# Shaping a helical minibinder against a DUF4878 protein

The starting design is a 78-residue minibinder with two helices, and the model finds no convincing way to seat it on its target, a DUF4878 domain-containing protein from a Bdellovibrionales bacterium. All structures and outcomes here are computed, and none has been confirmed by experiment.

Target sequence: MKTKIVVLTLVLFLGSSCNRFSVTHKGKAPDEVVKSFVELSATSKDLSDRRRLADFCAGELRRAFERMTDEAFKLSYTTSQLNIKEFSVVSSAIVERQATVRYRVVVENGTGTDPTLEINEREVELTENRGAWFLENIRPYGSDQIAFTHGMIF

Starting binder: SDDDDDVELILQIQQFFLARLIRRYKNLKKRIENGGGGGEDPDELKELKKLLKQIVKLMKEIIKASNEAEEEEEEEEQ

Backbone model:
Amino acid sequence: MKTKIVVLTLVLFLGSSCNRFSVTHKGKAPDEVVKSFVELSATSKDLSDRRRLADFCAGELRRAFERMTDEAFKLSYTTSQLNIKEFSVVSSAIVERQATVRYRVVVENGTGTDPTLEINEREVELTENRGAWFLENIRPYGSDQIAFTHGMIF
Amino acid sequence: SDDDDDVELILQIQQFFLARLIRRYKNLKKRIENGGGGGEDPDELKELKKLLKQIVKLMKEIIKASNEAEEEEEEEEQ
């Protein structure tokens, strides 16, 4: 009977040695982050995408994604029939650790033989944290607003 | 910065998507009624029913979130 046990602990230590701040959009400019967020929003398929969306956000917007019920998220983001046809940045400005991005997106709303086009113009406020930009607020601007916008954040 | 602010934002997001679903429902219903797709197209009627179910479900979620805000106010008054 061999009683000697060789313990190789060096390899097992690597998994716990570093809790890095890791986001997929680190190093991207504010307008690039906004584009990635809008694209993820339009292509969300299931509940795991809520965490990915929340990871783009900070403050109240992040907490709203985290507190939204599973059913509300599914009805809002994963069952939408939206296809992005065009995304353009109207303006992007950075002042210290804050940024404002205005964008215009053309989405195809609906399916079948005659979908309608929606033009959404939004202003996004972002904050910088440890080399990454995070969305804190999204609100409509311009004249093409959905009537049920509540004069508000989305 | 309280939980009330988070609930208000959730309600605003949900109401935005509700308005979008209602617009899709109205546009599809108008198209079916105008006879362009023939109001007899079973795929369009199925989609209309699906949109209505989604609208009703999202309205229920909005009501639930609103009730949570009312419960928090009642606790603070006590």

Each round mutates the running best, initially this starting binder, and is judged against it. Mutations carry forward only when the round improves the prediction.

## The binder's two helices

Round 1: what does L58A do in helix 2?

Prediction: Predicted affinity is about the same. Alanine removes most of a hydrophobic side chain, but the binder has no reliable placement before or after, so there are no contacts to compare.

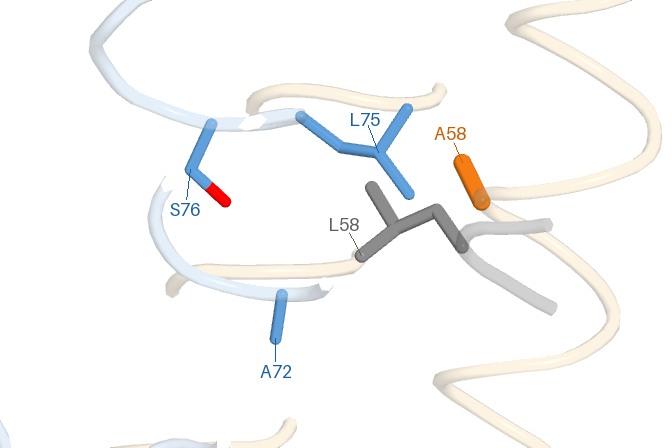
L58A near target Ala72, Leu75 and Ser76, with the old side chain in gray, the new one in orange and target residues in blue. Throughout, dashed lines are the polar contacts of just the one model drawn; the text follows the consensus of the predictions, so the two can differ.

Round 2: how does Q15V fare in helix 1?

Prediction: The design is about as likely to bind, by the model. Trading a polar amide for a small, branched hydrocarbon leaves its position on the target unresolved.

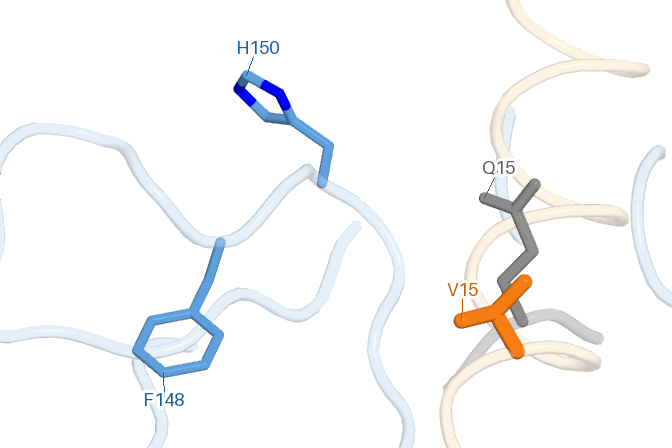
Q15V with target Phe148 and His150.

Round 3: what about N27K/K64E, one mutation in each helix?

Prediction: Predicted affinity hardly moves. Helix 1 gains a positive charge and a charge on helix 2 is reversed, yet no dependable interface emerges.

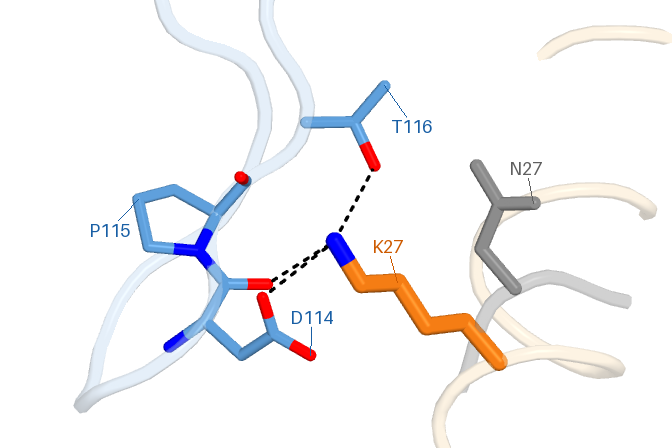
N27K with target Asp114, Pro115 and Thr116.

Round 4: what happens with Q54W in helix 2?

Prediction: This is a better predicted binder, and it becomes the running best. The design now has a defined placement, with binder Trp54 resting against target Leu75 and Thr79. The broad indole ring plausibly covers the leucine and the threonine's methyl group better than glutamine can, giving helix 2 a hydrophobic foothold.

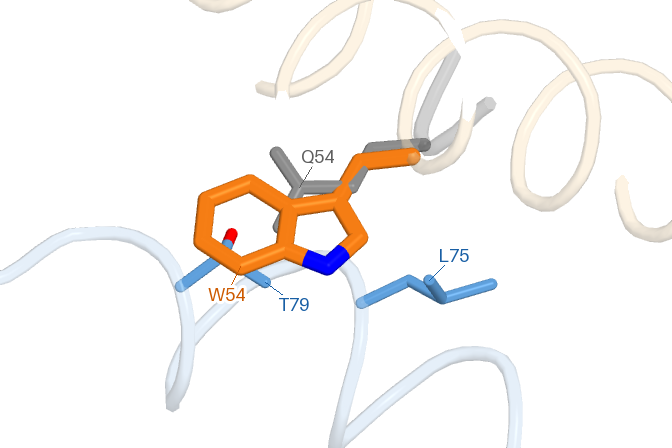
Q54W with target Leu75 and Thr79.

## The middle of the interface and its edges

Round 5: what comes of F16Y, midway along helix 1?

Prediction: Predicted affinity rises, and the mutation is kept. Binder Phe16 lay against target Phe148, Met152 and Phe154. Tyrosine keeps the latter two, adds Gly151, and hydrogen bonds to target Glu118 and Asn120. Nearby, binder Arg20 gains hydrogen bonds to target Asn109, while binder Ala19 loses target Phe148. Tyrosine seems suited to this boundary, offering a ring to the nonpolar side and a hydroxyl to the polar side.

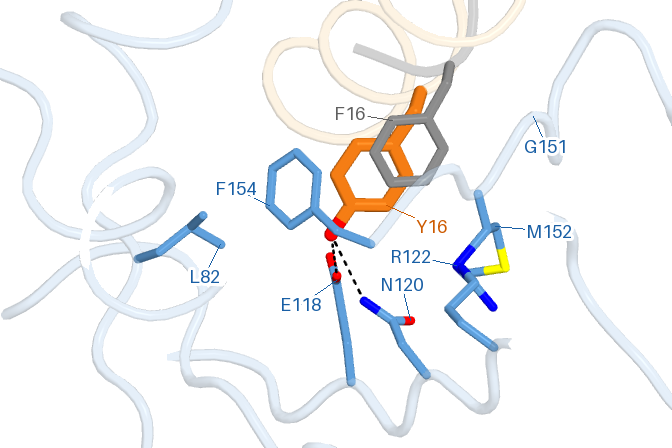
F16Y with target Glu118, Asn120, Gly151, Met152 and Phe154.

Round 6: how does L21I/E61R, spanning both helices, play out?

Prediction: Predicted affinity falls steeply, and the placement becomes uncertain. Binder Leu21 only grazed target Leu75, whereas binder Glu61 hydrogen bonded to target Thr69 and lay against Glu71 and Ala72. Arginine may be unable to replace that hydrogen bond, and isoleucine's branching near the backbone may disturb helix 1. Either could be responsible.

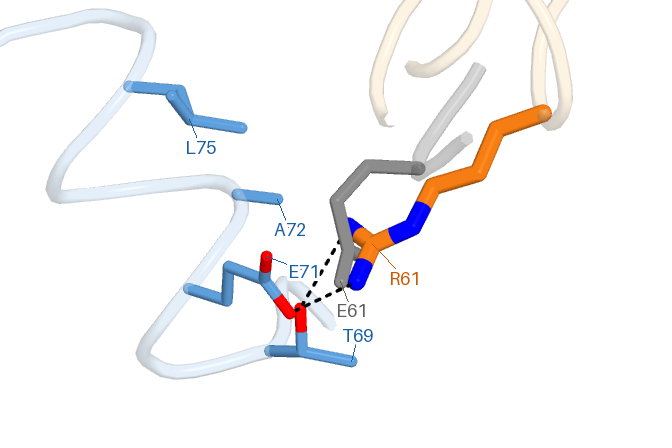
E61R with target Thr69, Glu71, Ala72 and Leu75.

Round 7: what does F17H/R20E do in the middle of helix 1?

Prediction: The design is far less likely to bind, by the model, and has no settled position. Binder Phe17 had nestled among target Ser76, Tyr77, Ser80 and Phe154. Binder Arg20 had touched target Leu82, hydrogen bonded to Asn109 and formed a salt bridge with Glu118. A glutamate facing Glu118 would probably be repelled, though this round cannot separate that from the smaller, more polar ring at position 17.

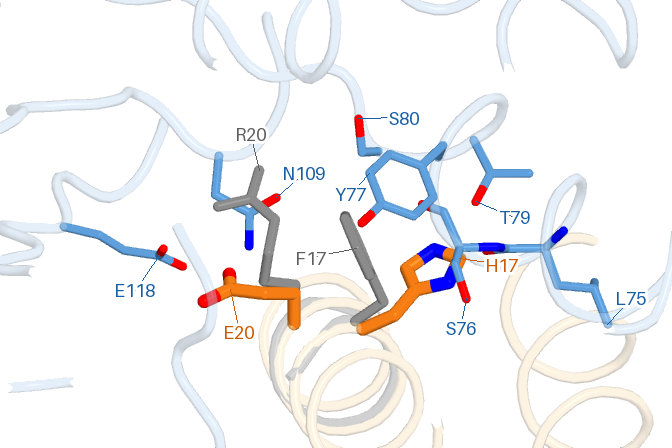
F17H/R20E laid onto the earlier design's pose, with target Ser76, Tyr77, Ser80, Asn109 and Glu118.

Round 8: what about D2S, at the start of helix 1?

Prediction: Predicted affinity holds about level. Binder Asp2 only brushed target Arg63, and serine finds no lasting partner, so there seems little to lose here.

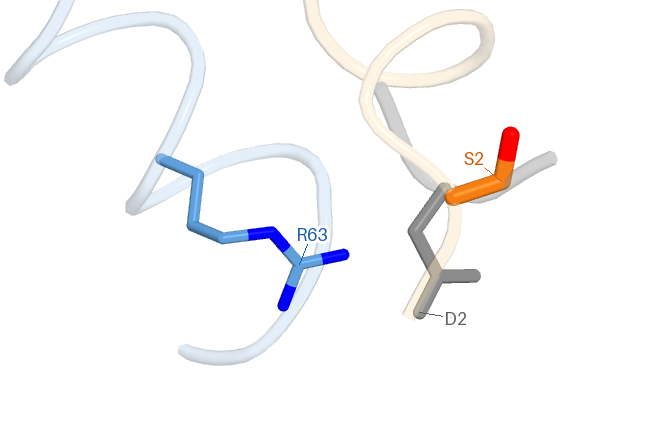
D2S with target Arg63.

Round 9: how does I13D/Y16M/F17N fare along helix 1?

Prediction: This is a much poorer predicted binder, which the model cannot place reliably. Binder Ile13 had fitted against target Met68, Tyr77 and Ile153, a nonpolar setting where aspartate's charge would probably be costly. Methionine at 16 lacks the hydroxyl that reached target Glu118 and Asn120, and asparagine at 17 removes the ring beside target Tyr77 and Phe154. The loss cannot be assigned to any one change.

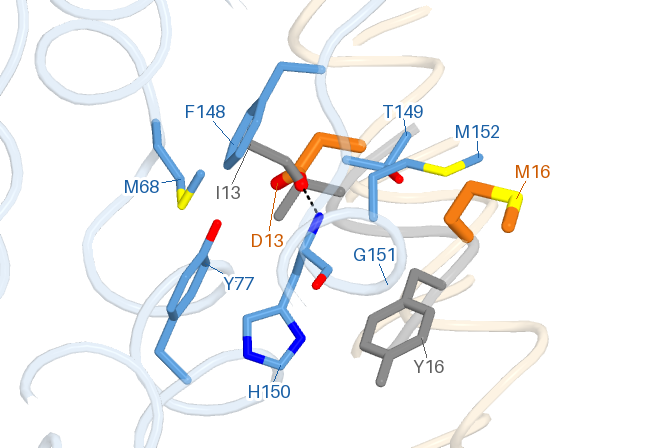
I13D and Y16M with target Met68, Tyr77, Gly151 and Met152.

## Along the face of helix 1

Round 10: what happens with D6I/N27R, toward opposite ends of helix 1?

Prediction: Predicted affinity increases, and both mutations join the running best. Binder Asp6 had a salt bridge with target Arg63; isoleucine gives that up and lies across target Glu60, Arg63 and Ala64. Binder Asn27 scarcely reached target Thr116, while arginine rests on it and hydrogen bonds to the backbone of Asp114. Broader packing, longer reach or both may explain the gain, which comes even though binder Asp2 now sits near the like charge of target Glu60.

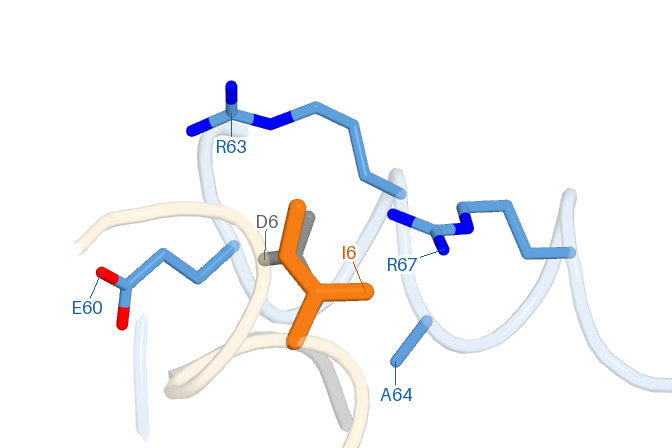
D6I with target Glu60, Arg63, Ala64 and Arg67.

Round 11: what does I6D/L9F/R20H do on the same helix?

Prediction: Predicted affinity decreases sharply, and no clear placement remains. Position 6 gives up its new hydrophobic side chain, and a bulky ring replaces binder Leu9 beside target Glu60. Histidine, shorter and mostly neutral, is unlikely to reproduce binder Arg20's salt bridge to target Glu118 and its hydrogen bonds to Asn109 and the Glu108 backbone. That network is a plausible cause, but it is not tested alone.

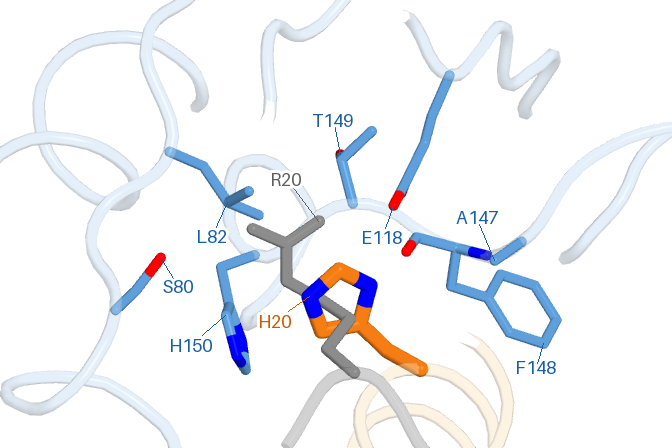
R20H with target Ser80, Leu82, Glu118 and Phe148.

Round 12: how does F17L fare by itself?

Prediction: By the model, the design is far less likely to bind. With binder Phe17 gone from its site among target Ser76, Tyr77, Ser80 and Phe154, the whole placement becomes uncertain. Leucine is also hydrophobic, which suggests that this site depends on shape, perhaps a flat ring.

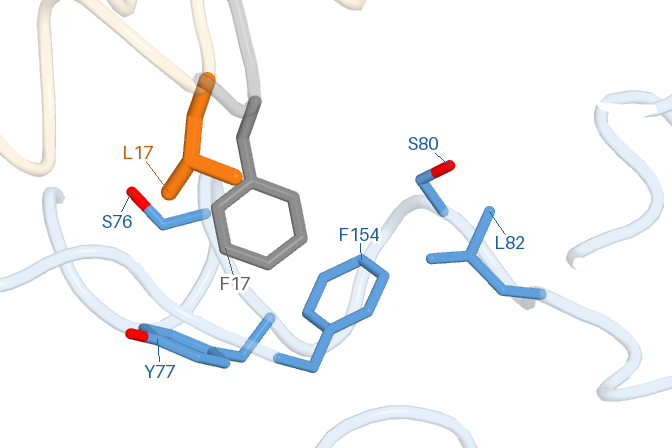
F17L with target Ser76, Tyr77, Ser80, Leu82 and Phe154.

Round 13: what comes of D5K/L9I/K57R, which touches both helices?

Prediction: The result is a better predicted binder, and all three mutations carry forward. Binder Lys5 stays against target Glu60 without aspartate's like charge. Binder Ile9 keeps leucine's contact with Glu60 and extends to target Leu61 and Ala64. On helix 2, Arg57 retains lysine's packing against target Leu75 and adds a salt bridge to Glu71. Each change makes chemical sense, but their separate contributions are unknown.

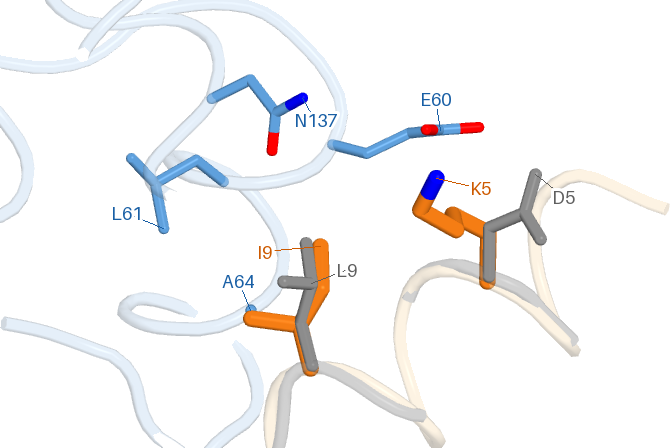
L9I and D5K with target Glu60, Leu61, Ala64 and Asn137.

## Around the target's Glu60 to Arg67 helix

Round 14: what about I10M in helix 1?

Prediction: Predicted affinity is essentially unchanged. Binder Ile10 touched target Ala64 and Arg67, while the longer methionine meets Arg67 and Met68. Among other shifts, binder Gln12 gains a hydrogen bond to the backbone of target His150, and binder Asp3 loses its salt bridge to target Arg67. The gains and losses may cancel.

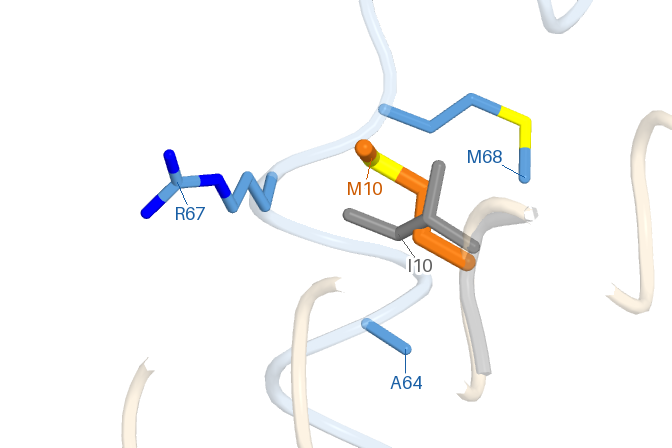
I10M with target Ala64, Arg67 and Met68.

Round 15: what does D2S do in the present running best?

Prediction: It gives a comparable predicted binder. Serine replaces the like-charge encounter between binder Asp2 and target Glu60 with a hydrogen bond. That looks favorable, so the contacts alone do not explain the flat result.

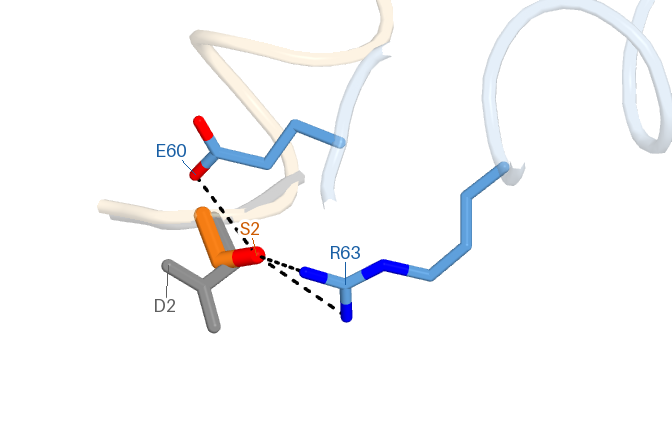
D2S with target Glu60 and Arg63.

Round 16: how does I10M/Q12S play out in helix 1?

Prediction: The model finds binding about as likely as before. Binder Met10 keeps target Ala64 and Arg67 and adds Met68. Binder Gln12 had skimmed target Gly151 and Met152, whereas serine hydrogen bonds to the His150 backbone. Possibly offsetting this, binder Asp3, Ile9 and Arg20 lose their respective links to target Arg67, Leu61 and Glu108.

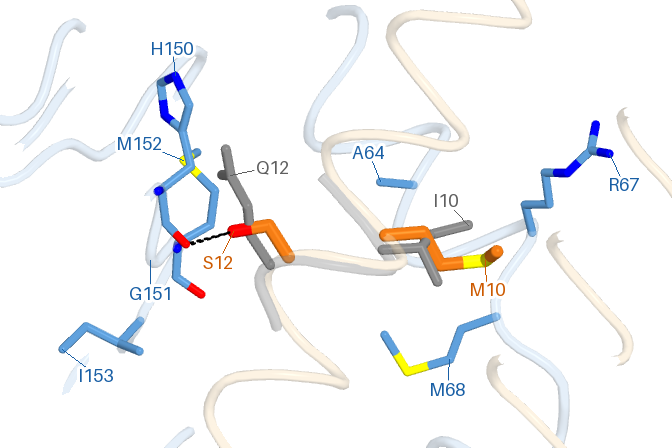
I10M/Q12S with target Ala64, Arg67, Met68, His150 and Met152.

## Beside the target's Tyr77 and C-terminal tail

Round 17: what happens with F17E?

Prediction: Predicted affinity falls a long way, although the binder still has a defined placement. Glutamate touches target Ser76 and hydrogen bonds to Ser80, but loses the ring's contacts with Tyr77 and Phe154. Binder Arg20 also sheds part of its network, while binder Ile9 and Gln12 gain contacts on the target's tail. The new interactions apparently cannot make up for putting a charge where aromatic packing was.

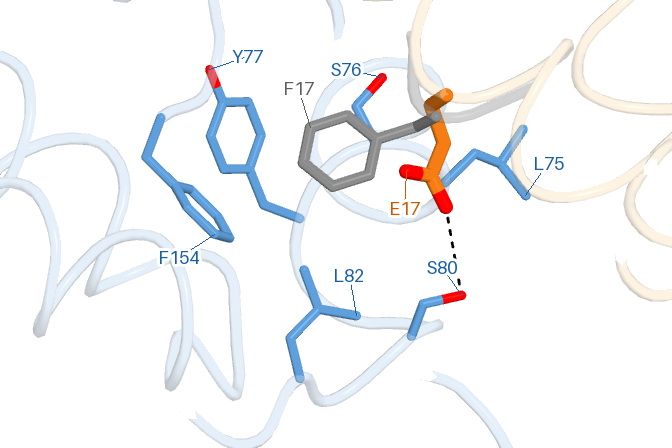
F17E with target Ser76, Tyr77, Ser80 and Phe154.

Round 18: what does Q12S do alone?

Prediction: Predicted affinity stays roughly where it was. Binder Gln12's glancing contacts with target Gly151 and Met152 give way to similarly faint ones with His150, Met152 and Ile153, and binder Ile6 loses target Arg67. Position 12 appears to carry little of the interface.

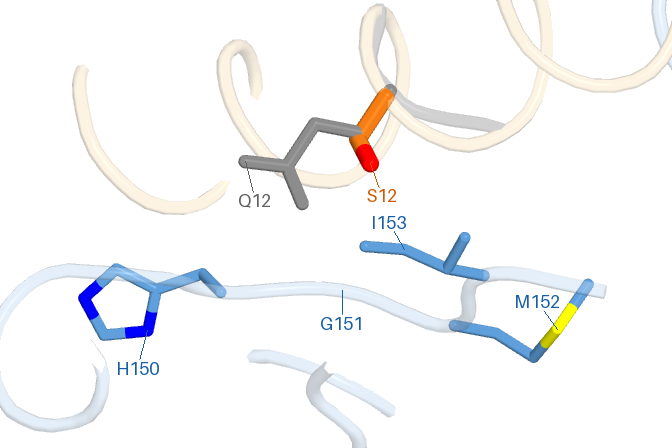
Q12S with target His150, Gly151, Met152 and Ile153.

Round 19: how does E8K/I10M/F17H fare along helix 1?

Prediction: This is about as good a predicted binder, so the running best stands. Binder position 8 has no regular target partner either way, and Met10 again adds target Met68. Binder His17 loses target Ser80 and Phe154 but stays against Ser76 and Tyr77, hydrogen bonding to the Ser76 backbone. Binder Tyr16 and Arg20 lose hydrogen bonds to target Glu118 and Glu108, respectively.

Histidine's flat ring may preserve what leucine and glutamate cannot, though the accompanying mutations could be compensating. This also makes R20E the likelier source of the drop in round 7.

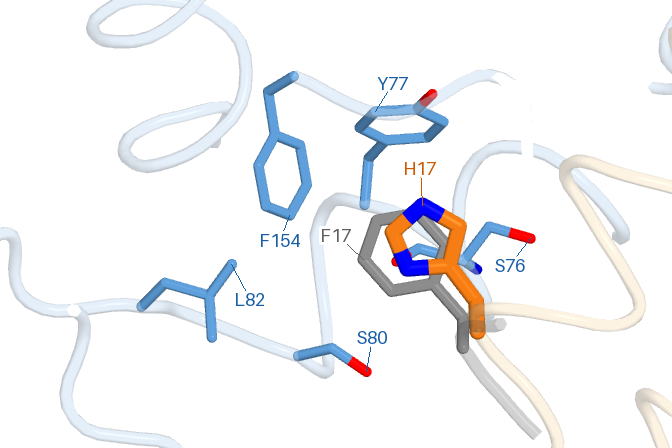
F17H with target Ser76, Tyr77, Ser80, Leu82 and Phe154.

## The whole interface

The overall best is the design from round 13, a far better predicted binder than the start. It carries D5K/D6I/L9I/F16Y/N27R/Q54W/K57R.

Final binder: SDDDKIVEIILQIQQYFLARLIRRYKRLKKRIENGGGGGEDPDELKELKKLLKWIVRLMKEIIKASNEAEEEEEEEEQ

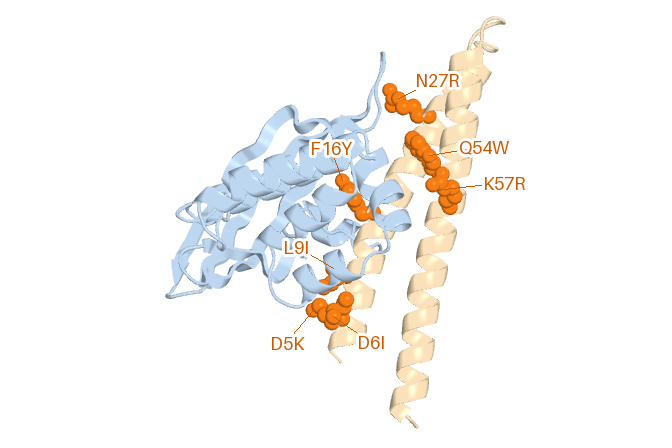
The final complex, with the target in pale blue, the binder in pale orange and side chains that differ from the start as orange spheres.

The predictions favor an aromatic center on binder helix 1. Tyrosine at 16 combines packing on the target's tail with hydrogen bonds to target Glu118 and Asn120. Position 17 appears to need a flat ring against target Ser76 and Tyr77: phenylalanine serves, and histidine is tolerated in one combination. Binder Ile6, Ile9, Ile10 and Ile13 extend this center into a hydrophobic stripe running from target Glu60 to Tyr77.

Around that stripe, the favored designs match the target's charges, although the evidence comes from combined mutations. Binder Arg20 pairs with target Glu118 and hydrogen bonds to Asn109, binder Lys5 sits beside target Glu60, and binder Arg27 reaches the backbone of target Asp114. On helix 2, the clearest preference is for tryptophan at 54, covering target Leu75 and Thr79. Next to it, binder Arg57 pairs with target Glu71 and binder Glu61 hydrogen bonds to target Thr69.

The substitutions tried at binder positions 2, 8, 10 and 12 make little predicted difference, even when they add a hydrogen bond. The predictions most directly disfavor leucine or glutamate at 17. They also disfavor the combinations that replace Arg20, put a charge at 13 while stripping the central rings, or reverse the charge at 61 alongside L21I.